Scientist: The target is NrdH-redoxin from an Actinomycetes bacterium, and the binder is an antibody Fv.

Target sequence: MTAVTYYGAEWCSDCRRSKKLMDTLGVAYLEQNVEESAELAAKAEAIAGRKNIPVIVFEDGVHLVEPSDADLYAELKIRGLAT

Starting VH and VL: VH: QVQLVQSGAEVKKPGSSVKVSCKASGGTSKNYAIGWVRQAPGQGLEWVGSVVLLLGILNYARKFQGRVTITADKSSNIAYMELTSLRFEDTAVYYCARSDRNSGRKRSRLYPGLFQVWGQGTTVTVSS VL: QSALTQPPSASGSPGQSVTISCTGTYNDVGYFNYVSWYQQHAGKVPKLMIFEASKRSSGVPDRFSGSKSGNTASLTVSGLQAEDEADYYCSSYIPRKRENVFGGGTKLTVL

Predicted structure:
Amino acid sequence: MTAVTYYGAEWCSDCRRSKKLMDTLGVAYLEQNVEESAELAAKAEAIAGRKNIPVIVFEDGVHLVEPSDADLYAELKIRGLAT
Amino acid sequence: QVQLVQSGAEVKKPGSSVKVSCKASGGTSKNYAIGWVRQAPGQGLEWVGSVVLLLGILNYARKFQGRVTITADKSSNIAYMELTSLRFEDTAVYYCARSDRNSGRKRSRLYPGLFQVWGQGTTVTVSS
Amino acid sequence: QSALTQPPSASGSPGQSVTISCTGTYNDVGYFNYVSWYQQHAGKVPKLMIFEASKRSSGVPDRFSGSKSGNTASLTVSGLQAEDEADYYCSSYIPRKRENVFGGGTKLTVL
């Protein structure tokens, strides 16, 4: 099981940036493409409280919406998911 | 705007259990966390545990593992904390506290340790 | 036993500044990203003052400021007023442990 769930879409530049950061760092994540399913889009919205993406969710229930690369990296680092 | 209202004071005997409720009102978000924090007389704040309501994720302080159960009813916005095998040292005011996501438009996060709104507290007295 | 160490008391005269420290028992700087400060007047419920080490909660005067360096977070109260007399608690969420911890608290006295 991966420690990170990512809700995003390929049209979304913030989503692509966060995905690229995680790929570059070698972080494993479950990709949930919100374009593929109305149910995935609704779930991301329920978690974030709004439609903005990406939504990145950790195992403890902490989530980030549209994080900067600095904030995402810091979160991955304090969780031991990145070095 | 968000308010947390807790159940009333309890007097319990050692070895029994107590269940404290915490009802959230006045907010519109469905994804928030409820934490439980206690304060013994003349003492500091002590975290007991939390629940992330939408995802149902539970975290308990190790000190209380095995004696505490935190539950939530998403439809009614009520969270509960049940503490079993009560001891005299469990005498305290028990607070529920709510974490919502930060209000920034572009950058936000929810974490269950940010206690933005507090309930009035429930006094639990363990006495023989 | 608290994992966050605060001085048990602090004091200052009106108009002065007071700084309250909060030091983690671990040298993992990462977990202080989730540091918060709470004010509690006698007989009242706690109130969130500072979150993410340095951000003020809504309605908190700018004379309250927070910072961190290494494994120590600091709350500074400038322009001290009588109403600032209260207990102050730091707290931190520690993601690797999935725990919240509170400091032991600091009683701030305005002289």
């Amino acid at each position: 099981m991966t420690a990170v769930t990512y809700y995003g879409a390929e049209w979304c530049s913030d989503c692509r940036r966060s995905k690229k950061l995680m790929d570059t760092l070698g972080v494993a994540y479950l990709e949930q493409n919100v374009e593929e399913s109305a149910e995935l889009a609704a779930k991301a919205e329920a978690i974030a409280g709004r439609k903005n993406i990406p939504v990145i969710v950790f195992e403890d229930g902490v989530h980030l919406v549209e994080p900067s690369d600095a904030d995402l990296y810091a979160e991955l680092k304090i969780r031991g998911l990145a070095t | 705007q968000v308010q947390l209202v807790q159940s009333g004071a309890e007097v319990k005997k050692p070895g029994s259990s107590v269940k404290v409720s915490c009802k959230a009102s006045g907010g519109t978000s469905k994804n928030y966390a409820i934490g439980w924090v206690r304060q013994a007389p003349g003492q500091g704040l002590e975290w007991v545990g939390s629940v992330v309501l939408l995802l149902g994720i539970l975290n308990y302080a190790r000190k209380f593992q095995g004696r505490v159960t935190i539950t939530a009813d998403k439809s009614s916005n009520i969270a509960y904390m049940e503490l079993t095998s009560l001891r005299f040292e469990d005498t305290a005011v028990y607070y529920c506290a709510r974490s919502d996501r930060n209000s920034g438009r572009k950058r936000s996060r929810l974490y269950p340790g940010l206690f933005q709104v507090w309930g009035q507290g429930t006094t639990v007295t363990v006495s023989s | 036993q608290s994992a966050l160490t605060q001085p048990p008391s602090a004091s200052g005269s009106p108009g002065q500044s007071v700084t309250i420290s909060c030091t983690g028992t671990y040298n993992d700087v990462g977990y202080f990203n989730y540091v918060s400060w709470y004010q509690q007047h006698a007989g009242k419920v706690p109130k969130l003052m500072i979150f993410e080490a340095s951000k003020r909660s809504s309605g908190v005067p700018d004379r309250f400021s927070g910072s961190k360096s290494g494994n120590t977070a600091s709350l500074t109260v400038s322009g001290l007023q009588a109403e600032d007399e209260a207990d102050y608690y730091c707290s931190s969420y520690i993601p690797r442990k999935r725990e919240n911890v509170f400091g032991g608290g600091t009683k701030l006295t305005v002289l």

Colleague: Every structure and every change in binding discussed here is a computational model's prediction, not an observation. Residues are numbered sequentially along each chain.

Scientist: The first mutation is VL Tyr93 to Asn, in CDR-L3. In the starting reference, Tyr93 hydrogen-bonds to the target's Asp60 and rests against it. What happens?

Colleague: Predicted binding is essentially unchanged, so the reference stays. Asn93 has no lasting contact, but VH Asn59 now hydrogen-bonds to the backbone of target Asp60. That replacement contact may be why losing the tyrosine costs so little.

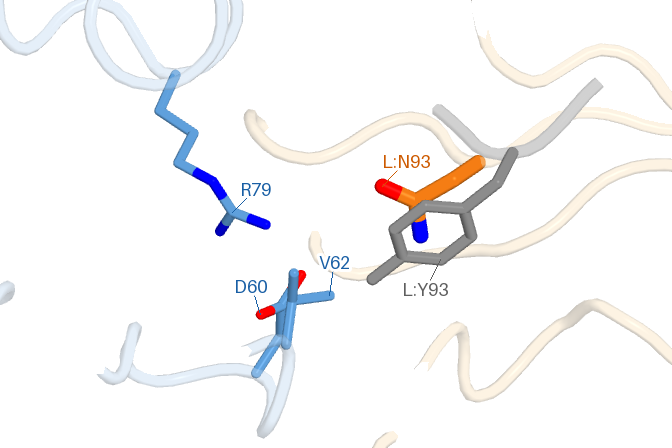
VL Tyr93 to Asn, with the old side chain in gray, the new one in orange and the target's Asp60, Val62 and Arg79 in blue. Only one of the repeated predictions is pictured each time, with dashes for its possible hydrogen bonds; the discussion ignores those that don't recur across predictions.

Scientist: Next come three CDR-H3 mutations: VH Arg101 to His, Lys106 to Ser and Leu110 to Ser. Arg101 hydrogen-bonds to the backbone of target Ala48 but lies near the like-charged Arg50. Lys106 makes only marginal contacts, while Leu110 pairs backbone to backbone with target His63 and covers it.

Colleague: Again, the mutant is predicted to bind about as well as the reference, which is kept. His101 grazes target Gly49, Ser106 grazes Val65, and Ser110 keeps only slight contact with Val62 and His63. The contacts look poorer, so they don't explain the unchanged result.

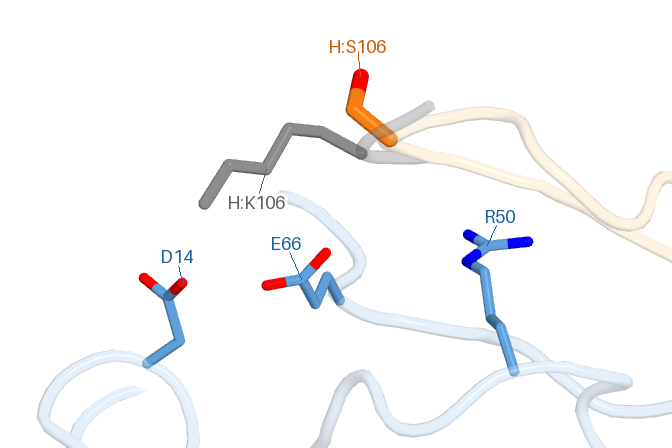
VH Lys106 to Ser, with the target's Asp14, Arg50 and Glu66.

Scientist: Now VH Leu110 to His, Tyr111 to Trp and Gly113 to Phe, again in CDR-H3. Leu110 has the His63 contacts just described, Tyr111 grazes target Val62, and Gly113 touches nothing lasting.

Colleague: This mutant is predicted to strengthen binding and becomes the reference. His110 only grazes target Val62, Trp111 has no lasting contact, and Phe113 lightly meets Asp60. Nearby, VH Pro112 now covers Val62 and VH Asn59 hydrogen-bonds to the backbone of Asp60. Those new contacts may help, but the three mutations can't be separated.

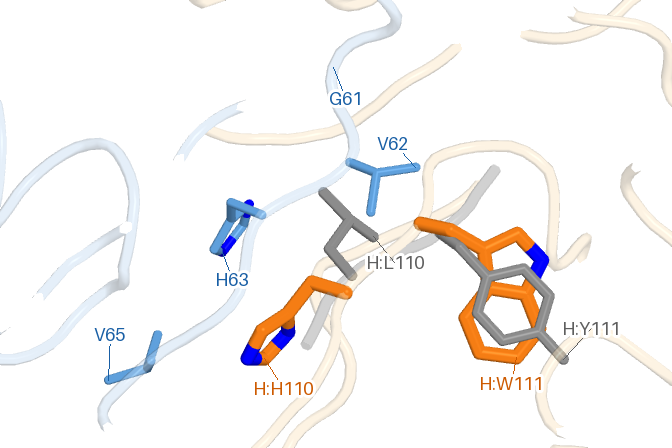
VH Leu110 to His and Tyr111 to Trp, with the target's Gly61, Val62, His63 and Val65.

Scientist: Four mutations follow: VH Leu54 to Glu and Leu55 to Asn in CDR-H2, VH Ser108 to Tyr in CDR-H3, and VL Tyr34 to Ile in CDR-L1. Leu54 covers target Ala46 and Ile47, and Leu55 also covers Ile47. Ser108 lightly touches His63 and Leu64, and Tyr34 hydrogen-bonds to Glu75.

Colleague: Together they are predicted to destabilize the complex severely, so the reference stands. The model no longer places the two partners reliably, and no new contacts can be read. One plausible factor is that charged Glu and polar Asn suit the nonpolar Ala46 and Ile47 poorly, though no single mutation can be blamed.

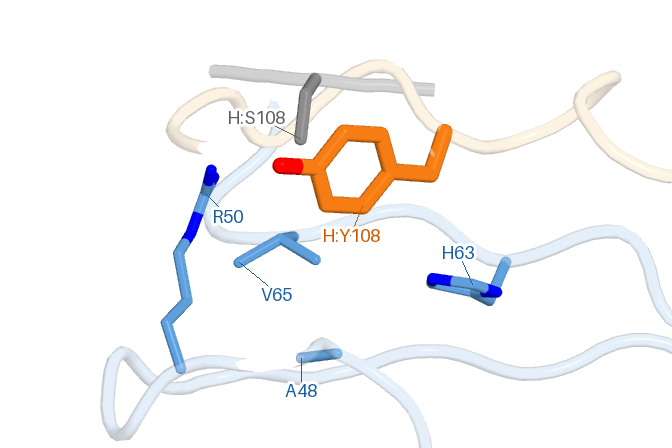
VH Ser108 to Tyr, laid onto the earlier pose, with the target's Ala48, Arg50, His63 and Val65.

Scientist: What about VH Leu55 to Gly, Gly104 to Met and His110 to Arg, with VL Tyr31 to Leu? Leu55 still covers target Ile47, Gly104 is free, His110 grazes Val62, and Tyr31 in CDR-L1 rests on Ala74 and Ile78.

Colleague: The modelled interaction gets weaker, and the mutant is dropped. There are gains: Met104 makes a backbone hydrogen bond to target Arg50, and Arg110 regains the backbone pairing with His63. But Gly55 and Leu31 touch nothing lasting, and VH Pro112 loses Val62. Glycine has no side chain to cover Ile47, which probably contributes.

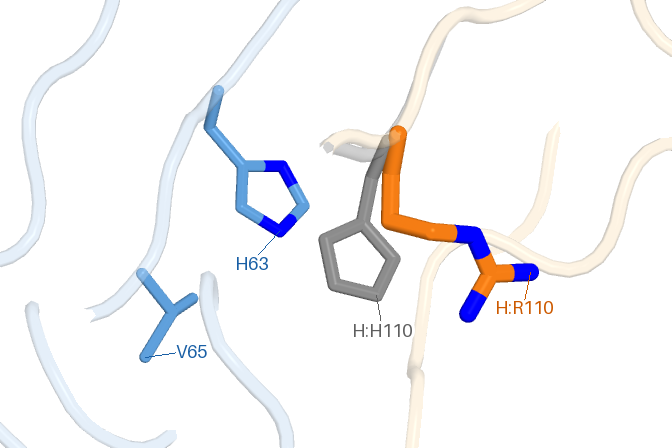
VH His110 to Arg, with the target's His63 and Val65.

Scientist: Then VH Arg105 to Lys and Trp111 to Ser, plus VL Lys97 to Leu in CDR-L3. Arg105 grazes target Arg50; the other two have no lasting contacts.

Colleague: This combination is predicted to stabilize the complex, and it is the new reference. Lys105 makes a backbone hydrogen bond to target Arg50, Ser111 grazes Val62, and Leu97 stays clear of the target. The Arg50 bond may help, but it comes from the backbone, so it doesn't show that the lysine side chain matters.

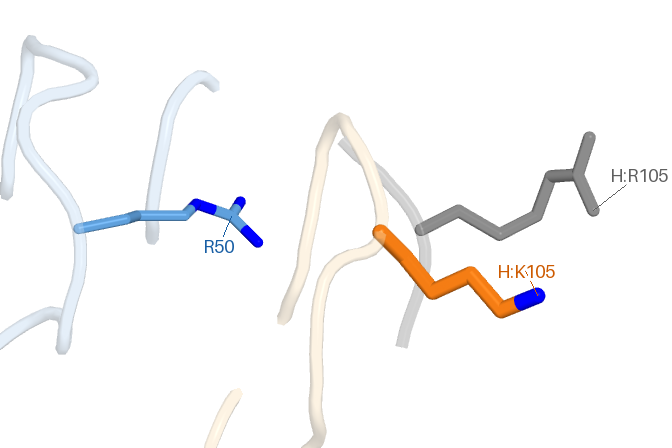
VH Arg105 to Lys, with the target's Arg50.

Scientist: On that reference, take VH Leu55 to Arg, VH Lys106 to Tyr and VL Tyr93 to Asn. Leu55 covers target Ile47, Lys106 grazes Arg50 and Glu66, and Tyr93 hydrogen-bonds to Asp60.

Colleague: Predicted binding falls sharply, with no dependable placement of the complex, so the reference is unchanged. Tyr93 to Asn made little difference alone in the starting design, so suspicion shifts to the other two. A charged arginine is likely a poor substitute for leucine against Ile47, but the trial doesn't prove that.

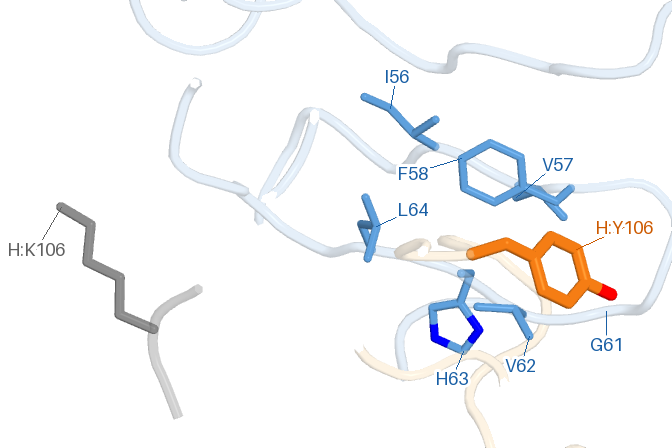
VH Lys106 to Tyr, laid onto the earlier pose, with the target's Ile56, Val57, Phe58, Gly61, Val62, His63 and Leu64.

Scientist: Here is a single mutation: VL Arg96 to Tyr, in CDR-L3. Arg96 hydrogen-bonds to the backbone of target Ile78.

Colleague: It alone is predicted to destabilize the complex severely, and the reference stays. The pose is lost, so there are no replacement contacts to describe. Tyrosine lacks arginine's positive charge and long, flexible side chain, which probably matters here.

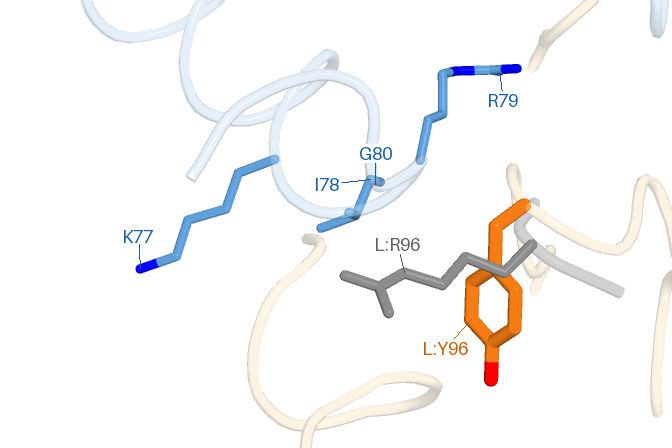
VL Arg96 to Tyr, laid onto the earlier pose, with the target's Lys77, Ile78, Arg79 and Gly80.

Scientist: Next, VH Ser108 to Asn and Pro112 to Leu, with VL Tyr31 to Leu. Ser108 now hydrogen-bonds to target Arg50 and pairs backbone to backbone with Val65. Pro112 covers Gly61 and Val62, and Tyr31 rests on Ile78.

Colleague: The mutant is predicted to weaken binding and isn't carried forward. Asn108 hydrogen-bonds to the backbone of target Val65 but loses Arg50. Leu112 keeps Gly61 but not Val62, and Leu31 has no lasting contact. Those losses fit the weaker prediction, without showing which counts most.

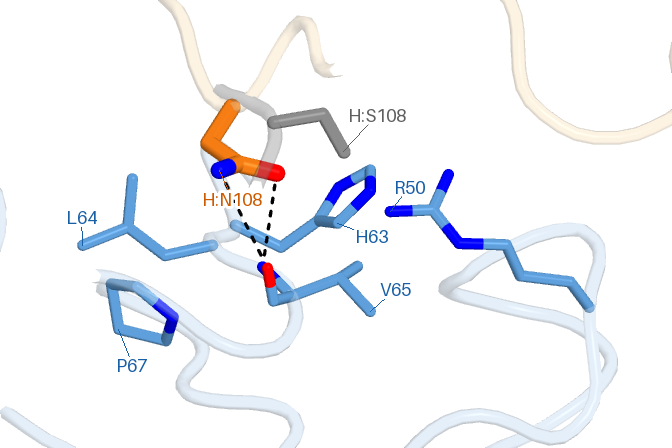
VH Ser108 to Asn, with the target's Arg50, His63, Leu64, Val65 and Pro67.

Scientist: Do gentler changes fare differently? These are VH Lys105 to Arg, VH Ser108 to Thr and VL Arg96 to Lys. Lys105 has its backbone bond to target Arg50, Ser108 contacts Arg50 and Val65, and Arg96 bonds to the backbone of Ile78.

Colleague: The predicted affinity holds level, and the reference remains. Arg105 only grazes target Arg50, though VH Arg107 gains a backbone hydrogen bond to it. Thr108 keeps the pairing with Val65, and Lys96 rests on Ile78 and Arg79. Each new residue resembles the old one in charge or polarity, which may explain the tolerance.

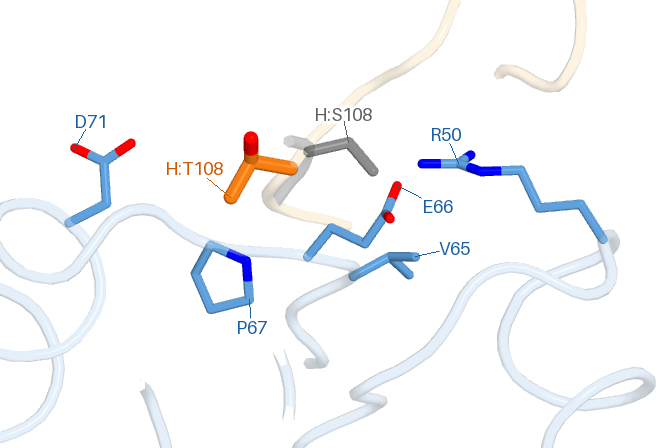
VH Ser108 to Thr, with the target's Arg50, Val65, Glu66, Pro67 and Asp71.

Scientist: Now VH Lys106 to Asn and Arg109 to Ile, with VL Pro95 to Glu. Lys106 grazes target Arg50 and Glu66. Arg109 forms a salt bridge with Glu75 and covers Val62 and Leu64, though it sits near Arg79. Pro95 covers Ile78 and Arg79.

Colleague: The complex is predicted to be strongly destabilized, its pose no longer trustworthy, and the reference is retained. Isoleucine has no charge with which to form the Glu75 salt bridge, a likely part of the loss. The other two mutations could also contribute.

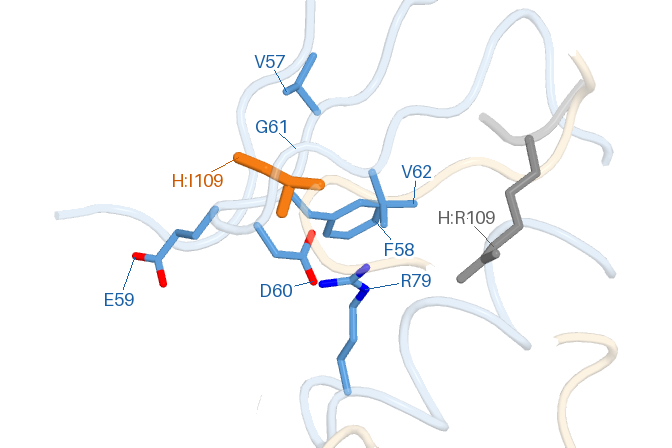
VH Arg109 to Ile, laid onto the earlier pose, with the target's Val57, Phe58, Glu59, Asp60, Gly61, Val62 and Arg79.

Scientist: Another single mutation: VH Arg101 to Pro, in CDR-H3. Arg101 hydrogen-bonds to the backbone of target Ala48 and covers Ala48 and Gly49.

Colleague: The modelled interaction gets stronger, and this mutant takes over as reference. Pro101 gives up those contacts and rests against target His63 instead. The gain belongs to this mutation, but the contacts alone don't explain it.

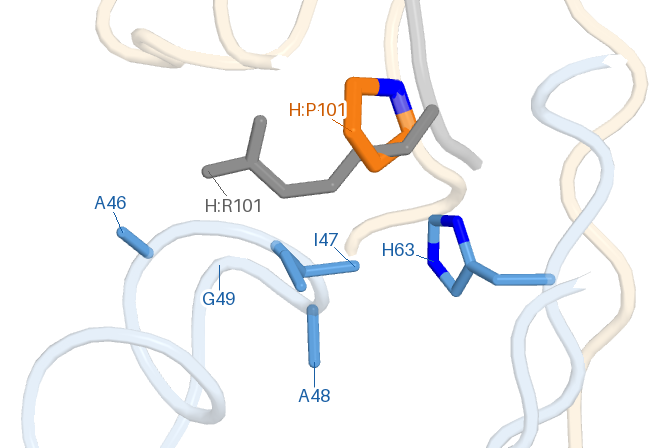
VH Arg101 to Pro, with the target's Ala46, Ile47, Ala48, Gly49 and His63.

Scientist: Consider three positions without lasting target contacts: VH Lys30 to Asn in CDR-H1, VH Leu114 to Glu in CDR-H3, and VL Ile94 to Ala in CDR-L3.

Colleague: No real change in binding is predicted, so the reference stays. Asn30 grazes target Ala46, while Glu114 and Ala94 remain clear. VH Asn102 gains hydrogen bonds to the backbone of Ile47 and Ala48, but VH Ser108 loses its pairing with Val65. The gain and loss may offset each other.

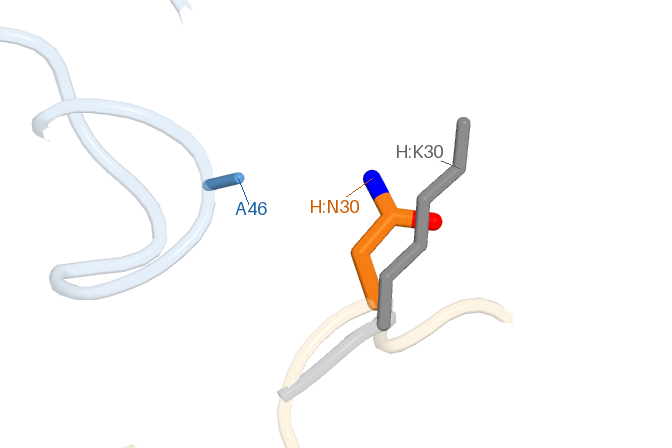
VH Lys30 to Asn, with the target's Ala46.

Scientist: Four more: VH Asn31 to Arg in CDR-H1, VH Leu54 to Val and Asn59 to Tyr in CDR-H2, and VL Gly30 to Leu in CDR-L1. Asn31 hydrogen-bonds to the backbone of target Ile47, Leu54 covers Ala46 and Ile47, Asn59 hydrogen-bonds to the backbone of Asp60, and Gly30 grazes Ile78.

Colleague: They are predicted to weaken binding greatly, and the reference is kept. Val54 retains its contacts and Tyr59 still covers target Asp60, but Arg31 and Leu30 hold nothing lasting. VL Arg96 also loses its bond to the backbone of Lys77. Arginine's larger, charged side chain may not suit asparagine's place, though the mutations remain entangled.

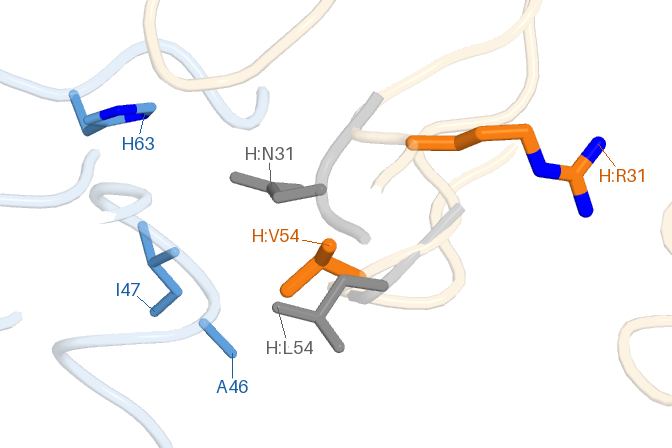
VH Leu54 to Val and Asn31 to Arg, with the target's Ala46, Ile47 and His63.

Scientist: What if Lys30 to Asn and Ile94 to Ala return, joined by VH His110 to Tyr and VL Ser57 to Pro in CDR-L2? His110 now pairs backbone to backbone with target His63 and covers it; the other three positions have no lasting contact.

Colleague: That combination is predicted to strengthen binding and becomes the reference. Tyr110 keeps both contacts with target His63, and the other three still touch nothing lasting. The listed contacts therefore don't explain the gain, nor can it be assigned to one mutation.

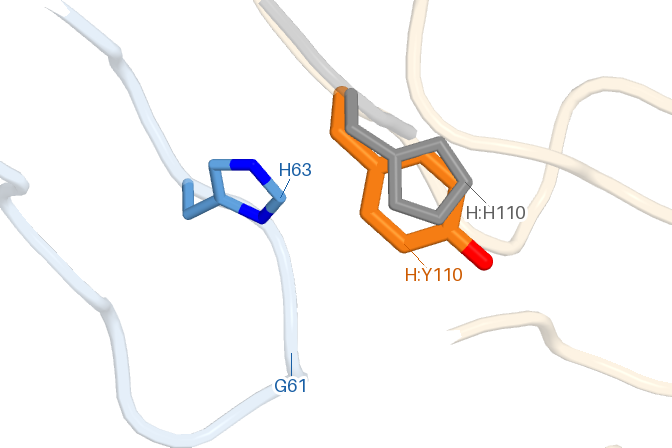
VH His110 to Tyr, with the target's Gly61 and His63.

Scientist: Now VH Lys105 to Arg, Tyr110 to Leu and Phe113 to Gly, all in CDR-H3. Lys105 makes a backbone bond to target Arg50, Tyr110 contacts His63, and Phe113 covers Asp60.

Colleague: The mutant is predicted to bind far more weakly, leaving the reference in place. Arg105 merely grazes target Arg50, Leu110 keeps both His63 contacts, and Gly113 touches nothing lasting. VH Ile57 also loses Glu59, and VH Pro112 loses Gly61. Removing the bulky phenylalanine may expose this edge, but the three changes came together.

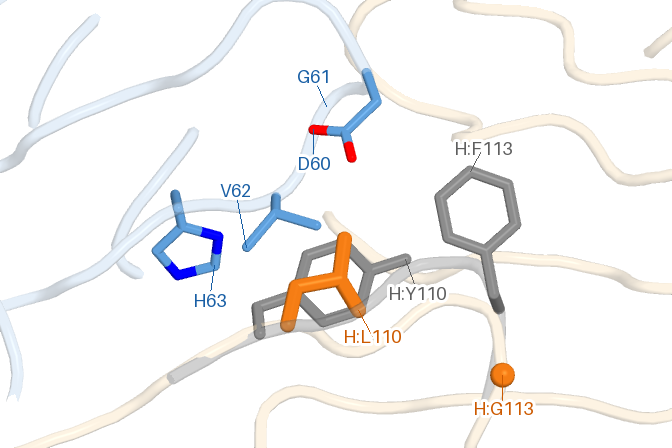
VH Tyr110 to Leu and Phe113 to Gly, with the target's Asp60, Gly61, Val62 and His63.

Scientist: So which design is best overall?

Colleague: The one with VH Asn30 and Tyr110 and VL Pro57 and Ala94, which also carries the earlier accepted mutations. It is predicted to bind far more strongly than the start.

Final VH and VL: VH: QVQLVQSGAEVKKPGSSVKVSCKASGGTSNNYAIGWVRQAPGQGLEWVGSVVLLLGILNYARKFQGRVTITADKSSNIAYMELTSLRFEDTAVYYCARSDPNSGKKRSRYSPFLFQVWGQGTTVTVSS VL: QSALTQPPSASGSPGQSVTISCTGTYNDVGYFNYVSWYQQHAGKVPKLMIFEASKRPSGVPDRFSGSKSGNTASLTVSGLQAEDEADYYCSSYAPRLRENVFGGGTKLTVL

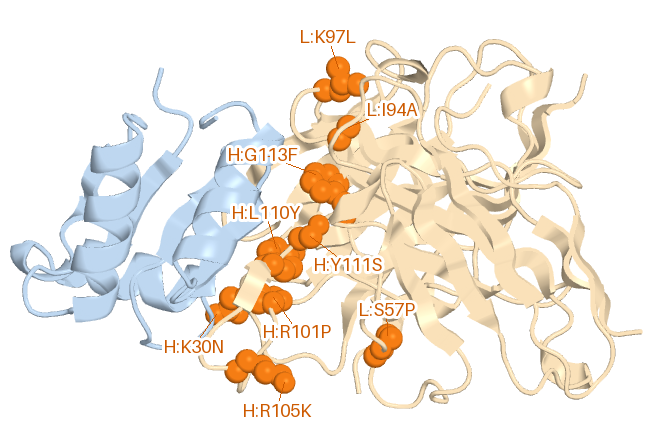
The whole final complex, with the target in pale blue, the binder in pale orange and the side chains that differ from the start as orange spheres.

Scientist: What does this target want from a binder?

Colleague: The predictions favor nonpolar side chains at VH 54 and 55, against target Ala46 and Ile47. Every mutant replacing Leu55 with Gly, Asn or Arg is predicted to be worse, always alongside other changes. VH Asn31 complements that patch by bonding to the backbone of Ile47.

Scientist: And the charged positions?

Colleague: VL Arg96 has the clearest evidence: tyrosine alone is severely unfavorable, while lysine is tolerated in a combination. Keep a long, positive side chain there, facing target Ile78 and Arg79. VH Arg109 is worth keeping for its salt bridge with Glu75, though its replacement was never tested alone.

Scientist: What about the rest of CDR-H3?

Colleague: VH Pro101 is favored over arginine on its own. At VH 108, a small hydroxyl residue looks safest near target Arg50 and Val65: threonine is tolerated, while the mutants with Asn or Tyr do worse. Phe113 against Asp60 and Pro112 against Gly61 and Val62 also look worth keeping, with less certainty. Tyr110 belongs to the best design, but leucine makes the same listed contacts, so its advantage is unresolved.

Scientist: And what should be avoided?

Colleague: Avoid polar, charged or missing side chains over Ile47, loss of positive charge at VL 96, and bulk at VH 108. VL Tyr93 looks more forgiving, since asparagine alone changes little. Contacts are only a partial guide: some predicted gains come without an obvious new one.